# Side-chain substitutions in a minibinder against an acyl carrier protein

The target was an acyl carrier protein from Planctomycetota.

Target sequence: MAIPSQEEIFDKVREALVDALGVDEDEVTPTATLRGDLDAESIDFLDIVFRLEKAFDIKIERGELIPMDVLEDASYVSDGKVNAAGISKLKERMPFADLSGFEADPNVQNLGNQLTVQDMCNFVEYKLKKA

Starting minibinder sequence: SNIDDVADRIVALVEKFLDIGPIKDELRAIIKRALENEKTREKALEIIEDAEGESPENQIARAIILLKLAERFSKDPEDRAIAREVGYALYDSL

All structures and effects on binding were computed rather than measured, and may be in error.

## Helix 4 at the center of the interface

The first trial changed Lys68 to His in helix 4 of the binder, a substitution computed to be strongly unfavorable. The lysine had formed salt bridges with the target's Asp44 and Asp47 and a hydrogen bond to the backbone of its Ala20. With histidine, the binder could not be placed reliably on the target. A shorter, mostly neutral side chain was probably a poor partner for this acidic patch, and the starting sequence remained the working design.

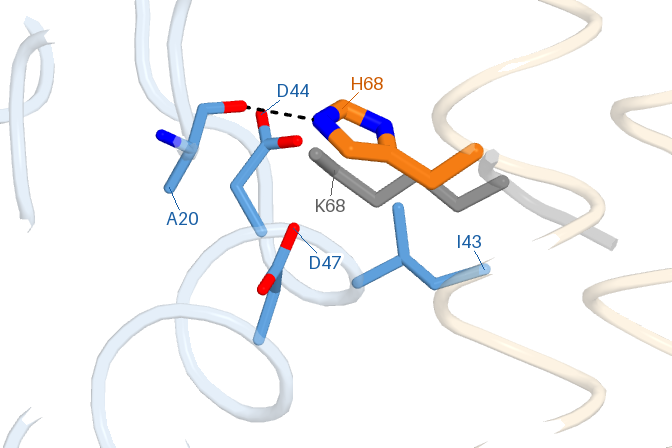
Binder Lys68 to His near the target's Ala20, Ile43, Asp44 and Asp47, with the old side chain in gray, the new one in orange and target residues in blue. Here and below, any dashes link polar atoms that lie close in one sampled model; the text counts only contacts that most of the models share.

In the same helix, Arg62 to Lys was predicted to improve binding. Both residues lay against the target's Phe50, and in the variant the binder's Asp50 also reached that ring. Lysine kept the positive charge with a smaller tip, which may have allowed a closer fit there. The substitution entered the working design.

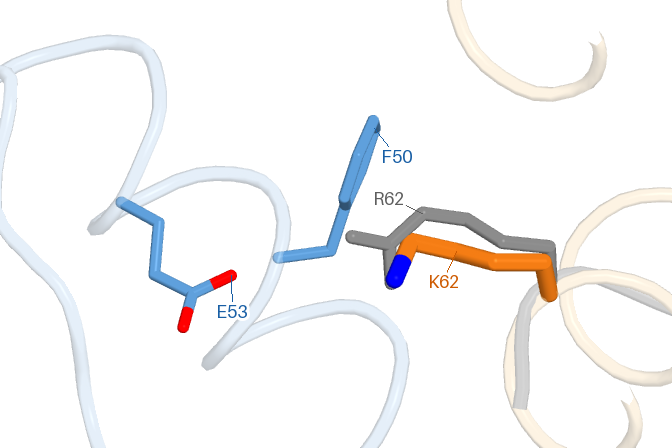
Binder Arg62 to Lys, with the target's Phe50 and Glu53.

The next trial, Ile64 to Ala in helix 4, was computed to be highly favorable. Isoleucine had touched the target's Ile43 and Leu46, whereas alanine reached only Ile43. The binder's Arg72 gained a salt bridge to target Asp44 and a contact with Leu21, while its Lys68 exchanged a salt bridge to Asp44 for one to Glu41 and lost the hydrogen bond to Ala20. Binder Ile65 lost contact with Phe50. Removing bulk seemed to let the helix settle differently against the target's acidic residues, and Ala64 was carried forward.

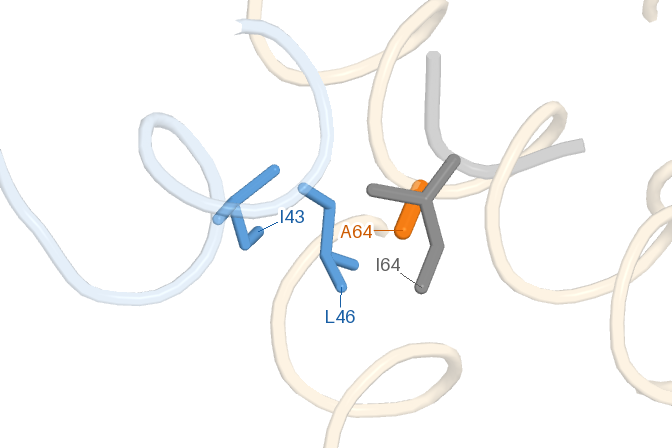
Binder Ile64 to Ala, beside the target's Ile43 and Leu46.

On this background, changing the binder's Lys62 back to Arg was predicted to improve binding. Position 62 stayed on the target's Phe50, but its company changed: Asn58, Ala61 and Ile65 of binder helix 4 came into contact with the ring, while Ile47 and Asp50 of helix 3 withdrew. The preference between lysine and arginine thus appeared to depend on position 64, perhaps because alanine there altered how the helix sat. The working design now carried Arg62 and Ala64.

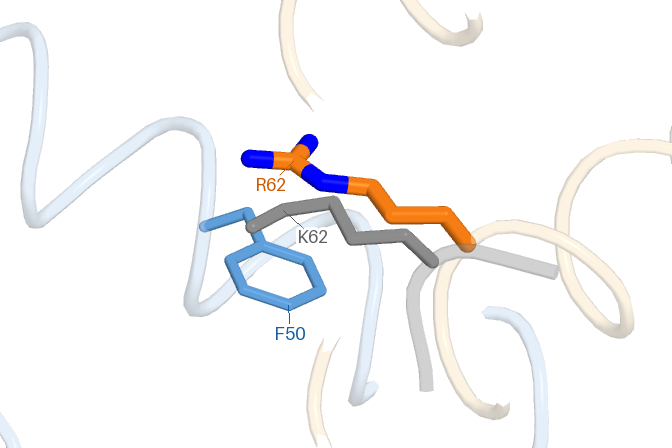
Binder Lys62 to Arg, next to the target's Phe50.

Changing Ile65 to Leu, also in helix 4, was predicted to impair binding severely. Leucine kept the contacts with the target's Leu46, Asp47 and Phe50 and added Ile43, and binder Ala61 reached Leu46. However, the binder's Glu46 lost a salt bridge to target Lys54, and its Lys68 no longer rested against Glu41 and Asp44. Since the two side chains are equal in size, their different branching may have disturbed the surrounding fit. Ile65 was retained.

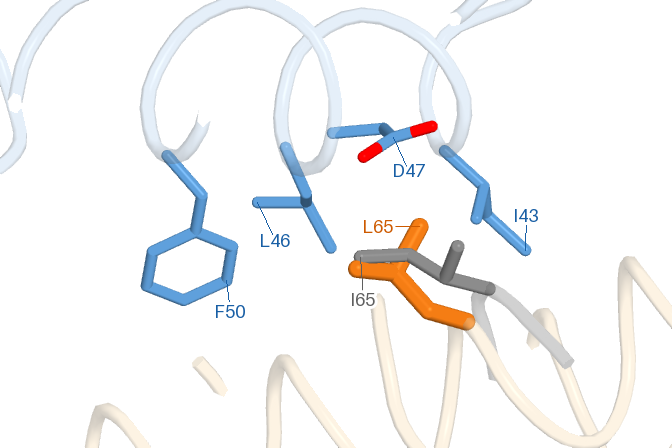
Binder Ile65 to Leu, among the target's Ile43, Leu46, Asp47 and Phe50.

One helical turn away, Ala61 to Leu was computed to be very unfavorable. The alanine methyl group had sat against the target's Phe50, and the leucine variant gave no dependable model of the complex. There was probably too little room for a larger side chain, so the working design kept Ala61.

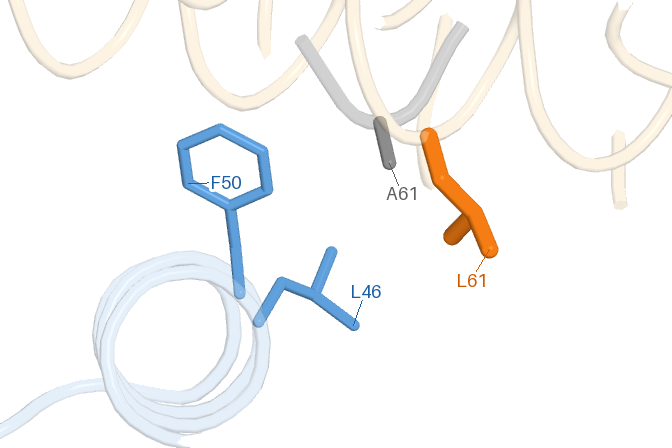
Binder Ala61 to Leu, with the target's Leu46 and Phe50.

## The surroundings of Phe50 and the helix 5 flank

Asn58 to Arg, early in binder helix 4, was computed to be neutral. Arginine preserved the contact with the target's Phe50 and added a salt bridge to its Glu53. Ion pairs near solvent often barely repay the cost of desolvating and ordering the side chains, which could explain the lack of benefit. The substitution was not adopted.

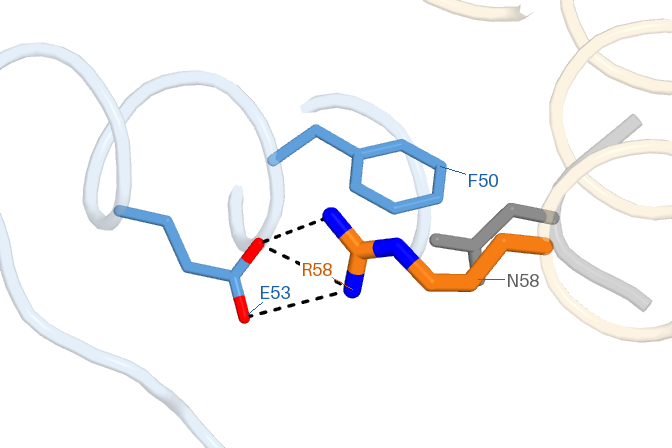
Binder Asn58 to Arg, with the target's Phe50 and Glu53.

In helix 5, Tyr88 to Leu left predicted binding essentially unchanged. Tyrosine had made a hydrogen bond to the target's Glu41 and leaned on its Ile43, whereas leucine only grazed Ile43. The binder's Lys68 meanwhile regained its salt bridge to Asp44. Either the tyrosine contributed little or this bridge offset its loss, and Tyr88 stayed.

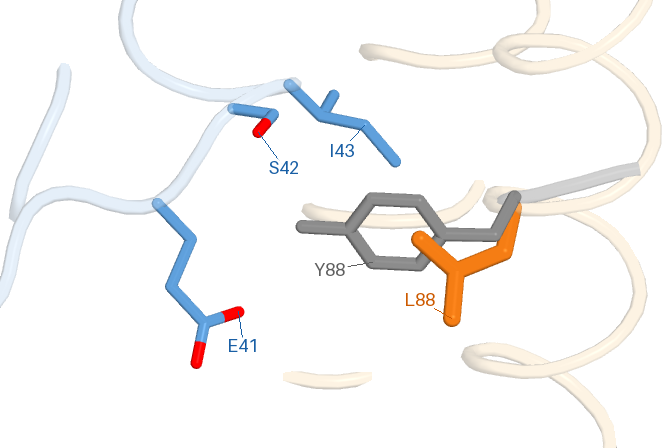
Binder Tyr88 to Leu, near the target's Glu41, Ser42 and Ile43.

Further along helix 5, Tyr91 to Phe had no appreciable computed effect. Both rings covered the target's Ser42, Ile43 and Leu46, suggesting that the hydroxyl group was dispensable on this largely nonpolar surface. The working design kept tyrosine.

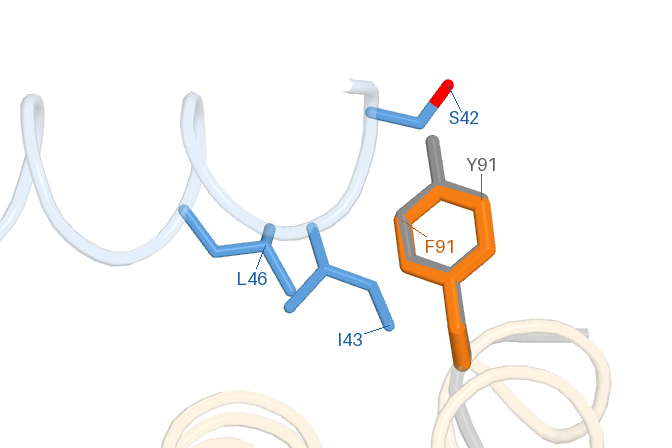
Binder Tyr91 to Phe, with the target's Ser42, Ile43 and Leu46.

The helix 3 substitution Lys43 to Tyr was predicted neither to improve nor to impair binding. Lysine had touched the target's Asp19 and hydrogen-bonded to its backbone. Tyrosine instead hydrogen-bonded to target Asp47 and Arg51 and lay against Phe50 and Arg51. The binder's Ile47 and Asp50 replaced its Asn58 and Ala61 on Phe50, Ala61 met target Leu46, and the bridge from binder Glu46 to Lys54 was lost. Gains and losses apparently balanced, and Lys43 was kept.

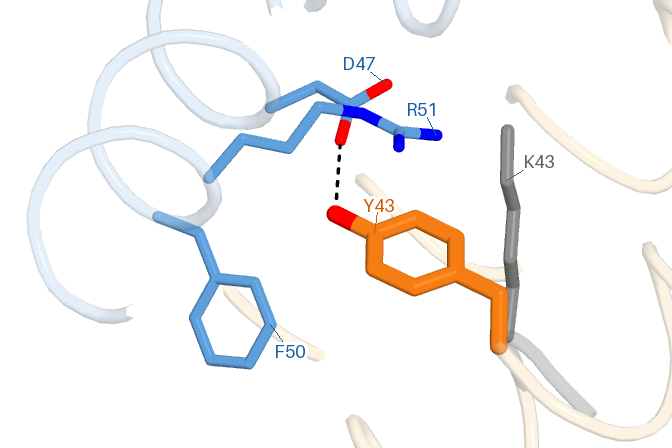
Binder Lys43 to Tyr, with the old binder laid onto the new pose, beside the target's Asp47, Phe50 and Arg51.

Back in helix 4, Asn58 to Lys made little difference to predicted binding. Lysine contacted the target's Phe50 as asparagine had. As with arginine, a long cationic side chain seemed to be tolerated without advantage, and it was not taken forward.

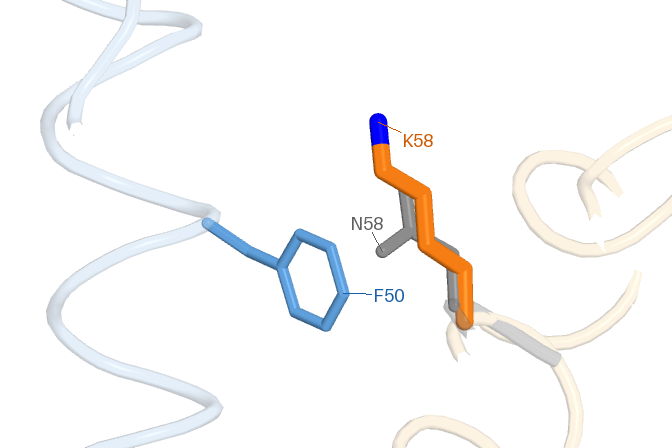
Binder Asn58 to Lys, beside the target's Phe50.

Reversing a charge in that helix, Arg62 to Glu, was computed to be unfavorable. Glutamate still touched the target's Phe50, but the binder's Asn58 and Ala61 gave way there to its Ile47 and Asp50. Binder Glu46 lost its bridge to Lys54, and binder Lys43 came close to the similarly charged Arg51 of the target. An added carboxylate may have been unwelcome near this acidic protein, shifting the binder into a poorer arrangement. Arg62 remained.

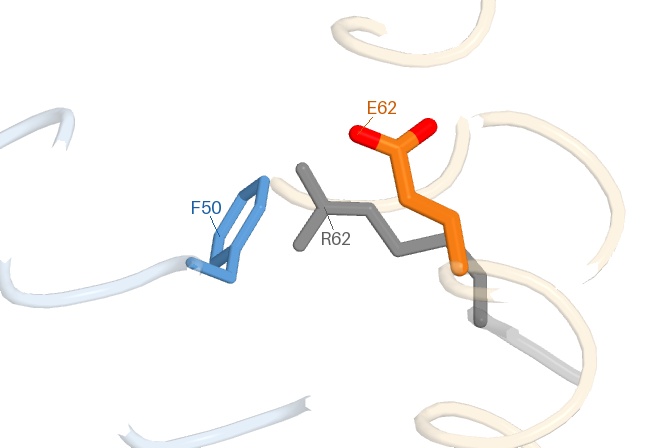
Binder Arg62 to Glu, with the target's Phe50.

## Polar residues along helix 4

For Arg72 to Val, late in helix 4, the prediction was a large impairment of binding. Arginine had joined a salt bridge to the target's Asp44 with a hydrogen bond to the backbone of its Ala20. A valine side chain can provide neither, a likely reason why no trustworthy binding arrangement emerged. The arginine was retained.

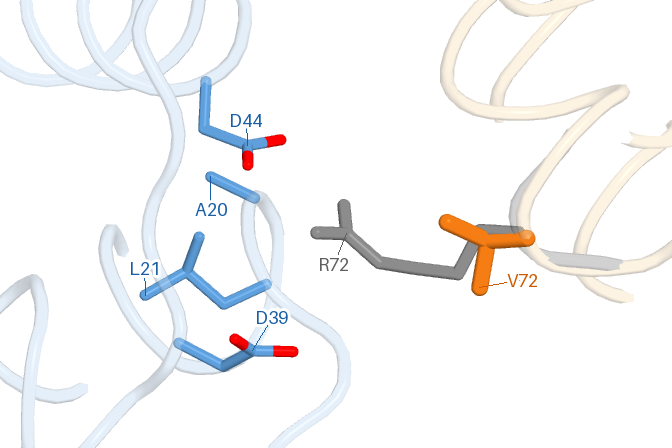
Binder Arg72 to Val, with the variant laid onto the earlier design's pose, near the target's Ala20, Leu21, Asp39 and Asp44.

At the opposite end of the helix, Glu57 to Tyr was neutral in the computation. Glutamate had formed a salt bridge with the target's own Arg62, and tyrosine rested against that same residue. An aromatic ring can pair well with arginine, so one interaction may have stood in for the other. The working design was unchanged.

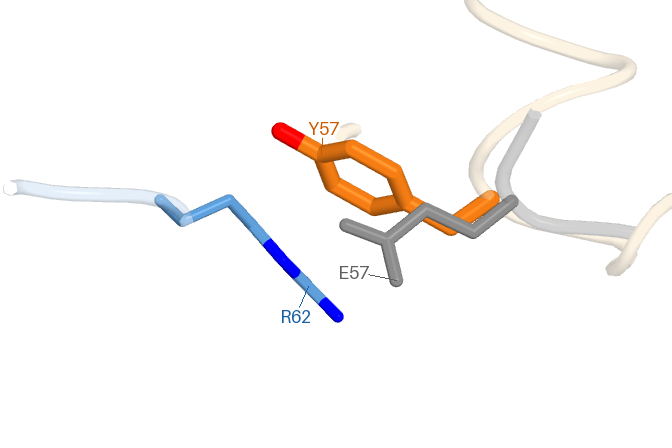
Binder Glu57 to Tyr, next to the target's Arg62.

Changing the binder's Lys68 to Arg was predicted to leave binding much as it was. Arginine maintained the contacts with the target's Glu41, Ile43 and Asp44, including the salt bridge to Glu41, and added a bridge to Asp44. Set beside the histidine variant, this suggested that reach and positive charge mattered more than the exact pairing. Lys68 stayed in place.

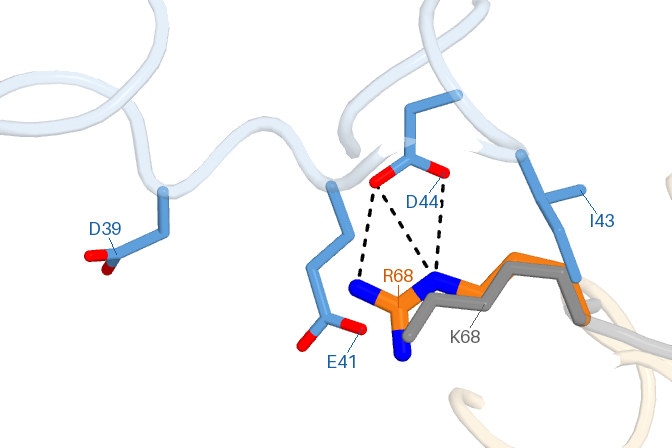
Binder Lys68 to Arg, among the target's Asp39, Glu41, Ile43 and Asp44.

The binder substitution Asn58 to Thr was predicted to impair binding. Unlike asparagine, threonine made no lasting contact with the target. The binder's Ala61 and Ile65 also left Phe50 as its Ile47 and Asp50 moved in, and its Glu46 lost the bridge to Lys54. Short and β-branched, threonine perhaps could not reach the ring as asparagine, arginine and lysine had. Asn58 was kept.

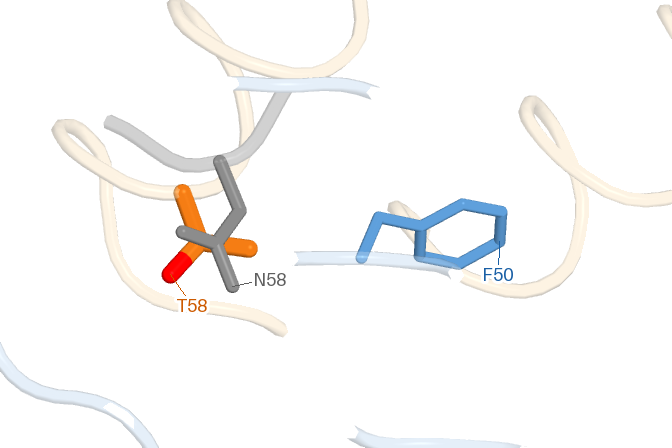
Binder Asn58 to Thr, near the target's Phe50.

The binder's Arg62 to Tyr was computed to be neither favorable nor unfavorable. Tyrosine took over the contact with the target's Phe50, and binder Asp50 came to rest against target Lys54. A positive charge therefore seemed unnecessary at this position when an aromatic ring supplied the packing. The substitution was not carried forward.

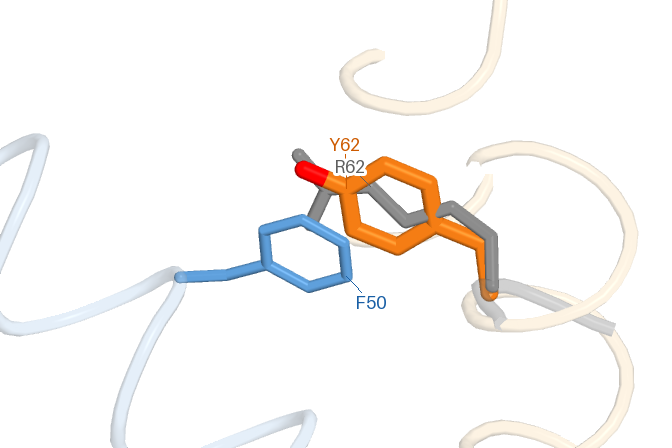
Binder Arg62 to Tyr, alongside the target's Phe50.

## The interface as a whole

The best design overall was the working design reached in the fourth trial. Because position 62 had returned to arginine, it differed from the start only by Ile64 to Ala. Its interface was modelled with confidence, and its predicted binding was greatly improved over the start.

Final sequence: SNIDDVADRIVALVEKFLDIGPIKDELRAIIKRALENEKTREKALEIIEDAEGESPENQIARAAILLKLAERFSKDPEDRAIAREVGYALYDSL

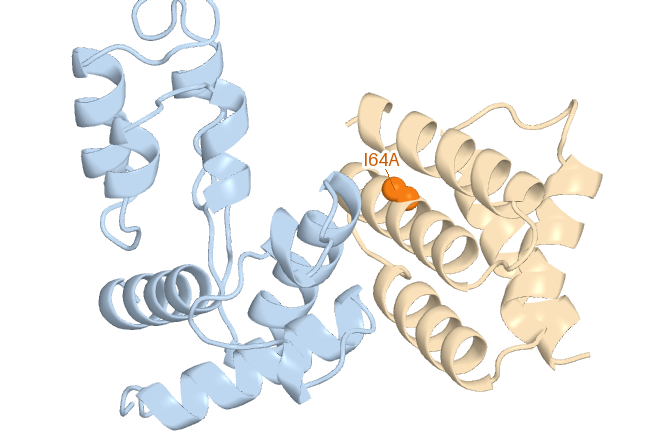
The final complex, with the target in pale blue, the binder in pale orange and the side chain changed by Ile64 to Ala as orange spheres.

The predictions favored a binder whose helix 4 fitted closely against the target's Ile43, Leu46 and Phe50. This meant small alanines at binder positions 61 and 64 and isoleucine at 65. Around Phe50, position 58 accepted asparagine, lysine or arginine, and position 62 did best with arginine or tyrosine once Ala64 was present. Facing the target's Glu41 and Asp44, long cationic side chains were preferred: lysine or arginine at 68, and arginine at 72. Binder positions 43, 57, 88 and 91 each tolerated the one alternative tried.

On these predictions, the substitutions to avoid were those that put bulk at 61 or 64, leucine at 65, threonine at 58, a negative charge at 62, or a shorter, largely uncharged side chain at 68 or 72.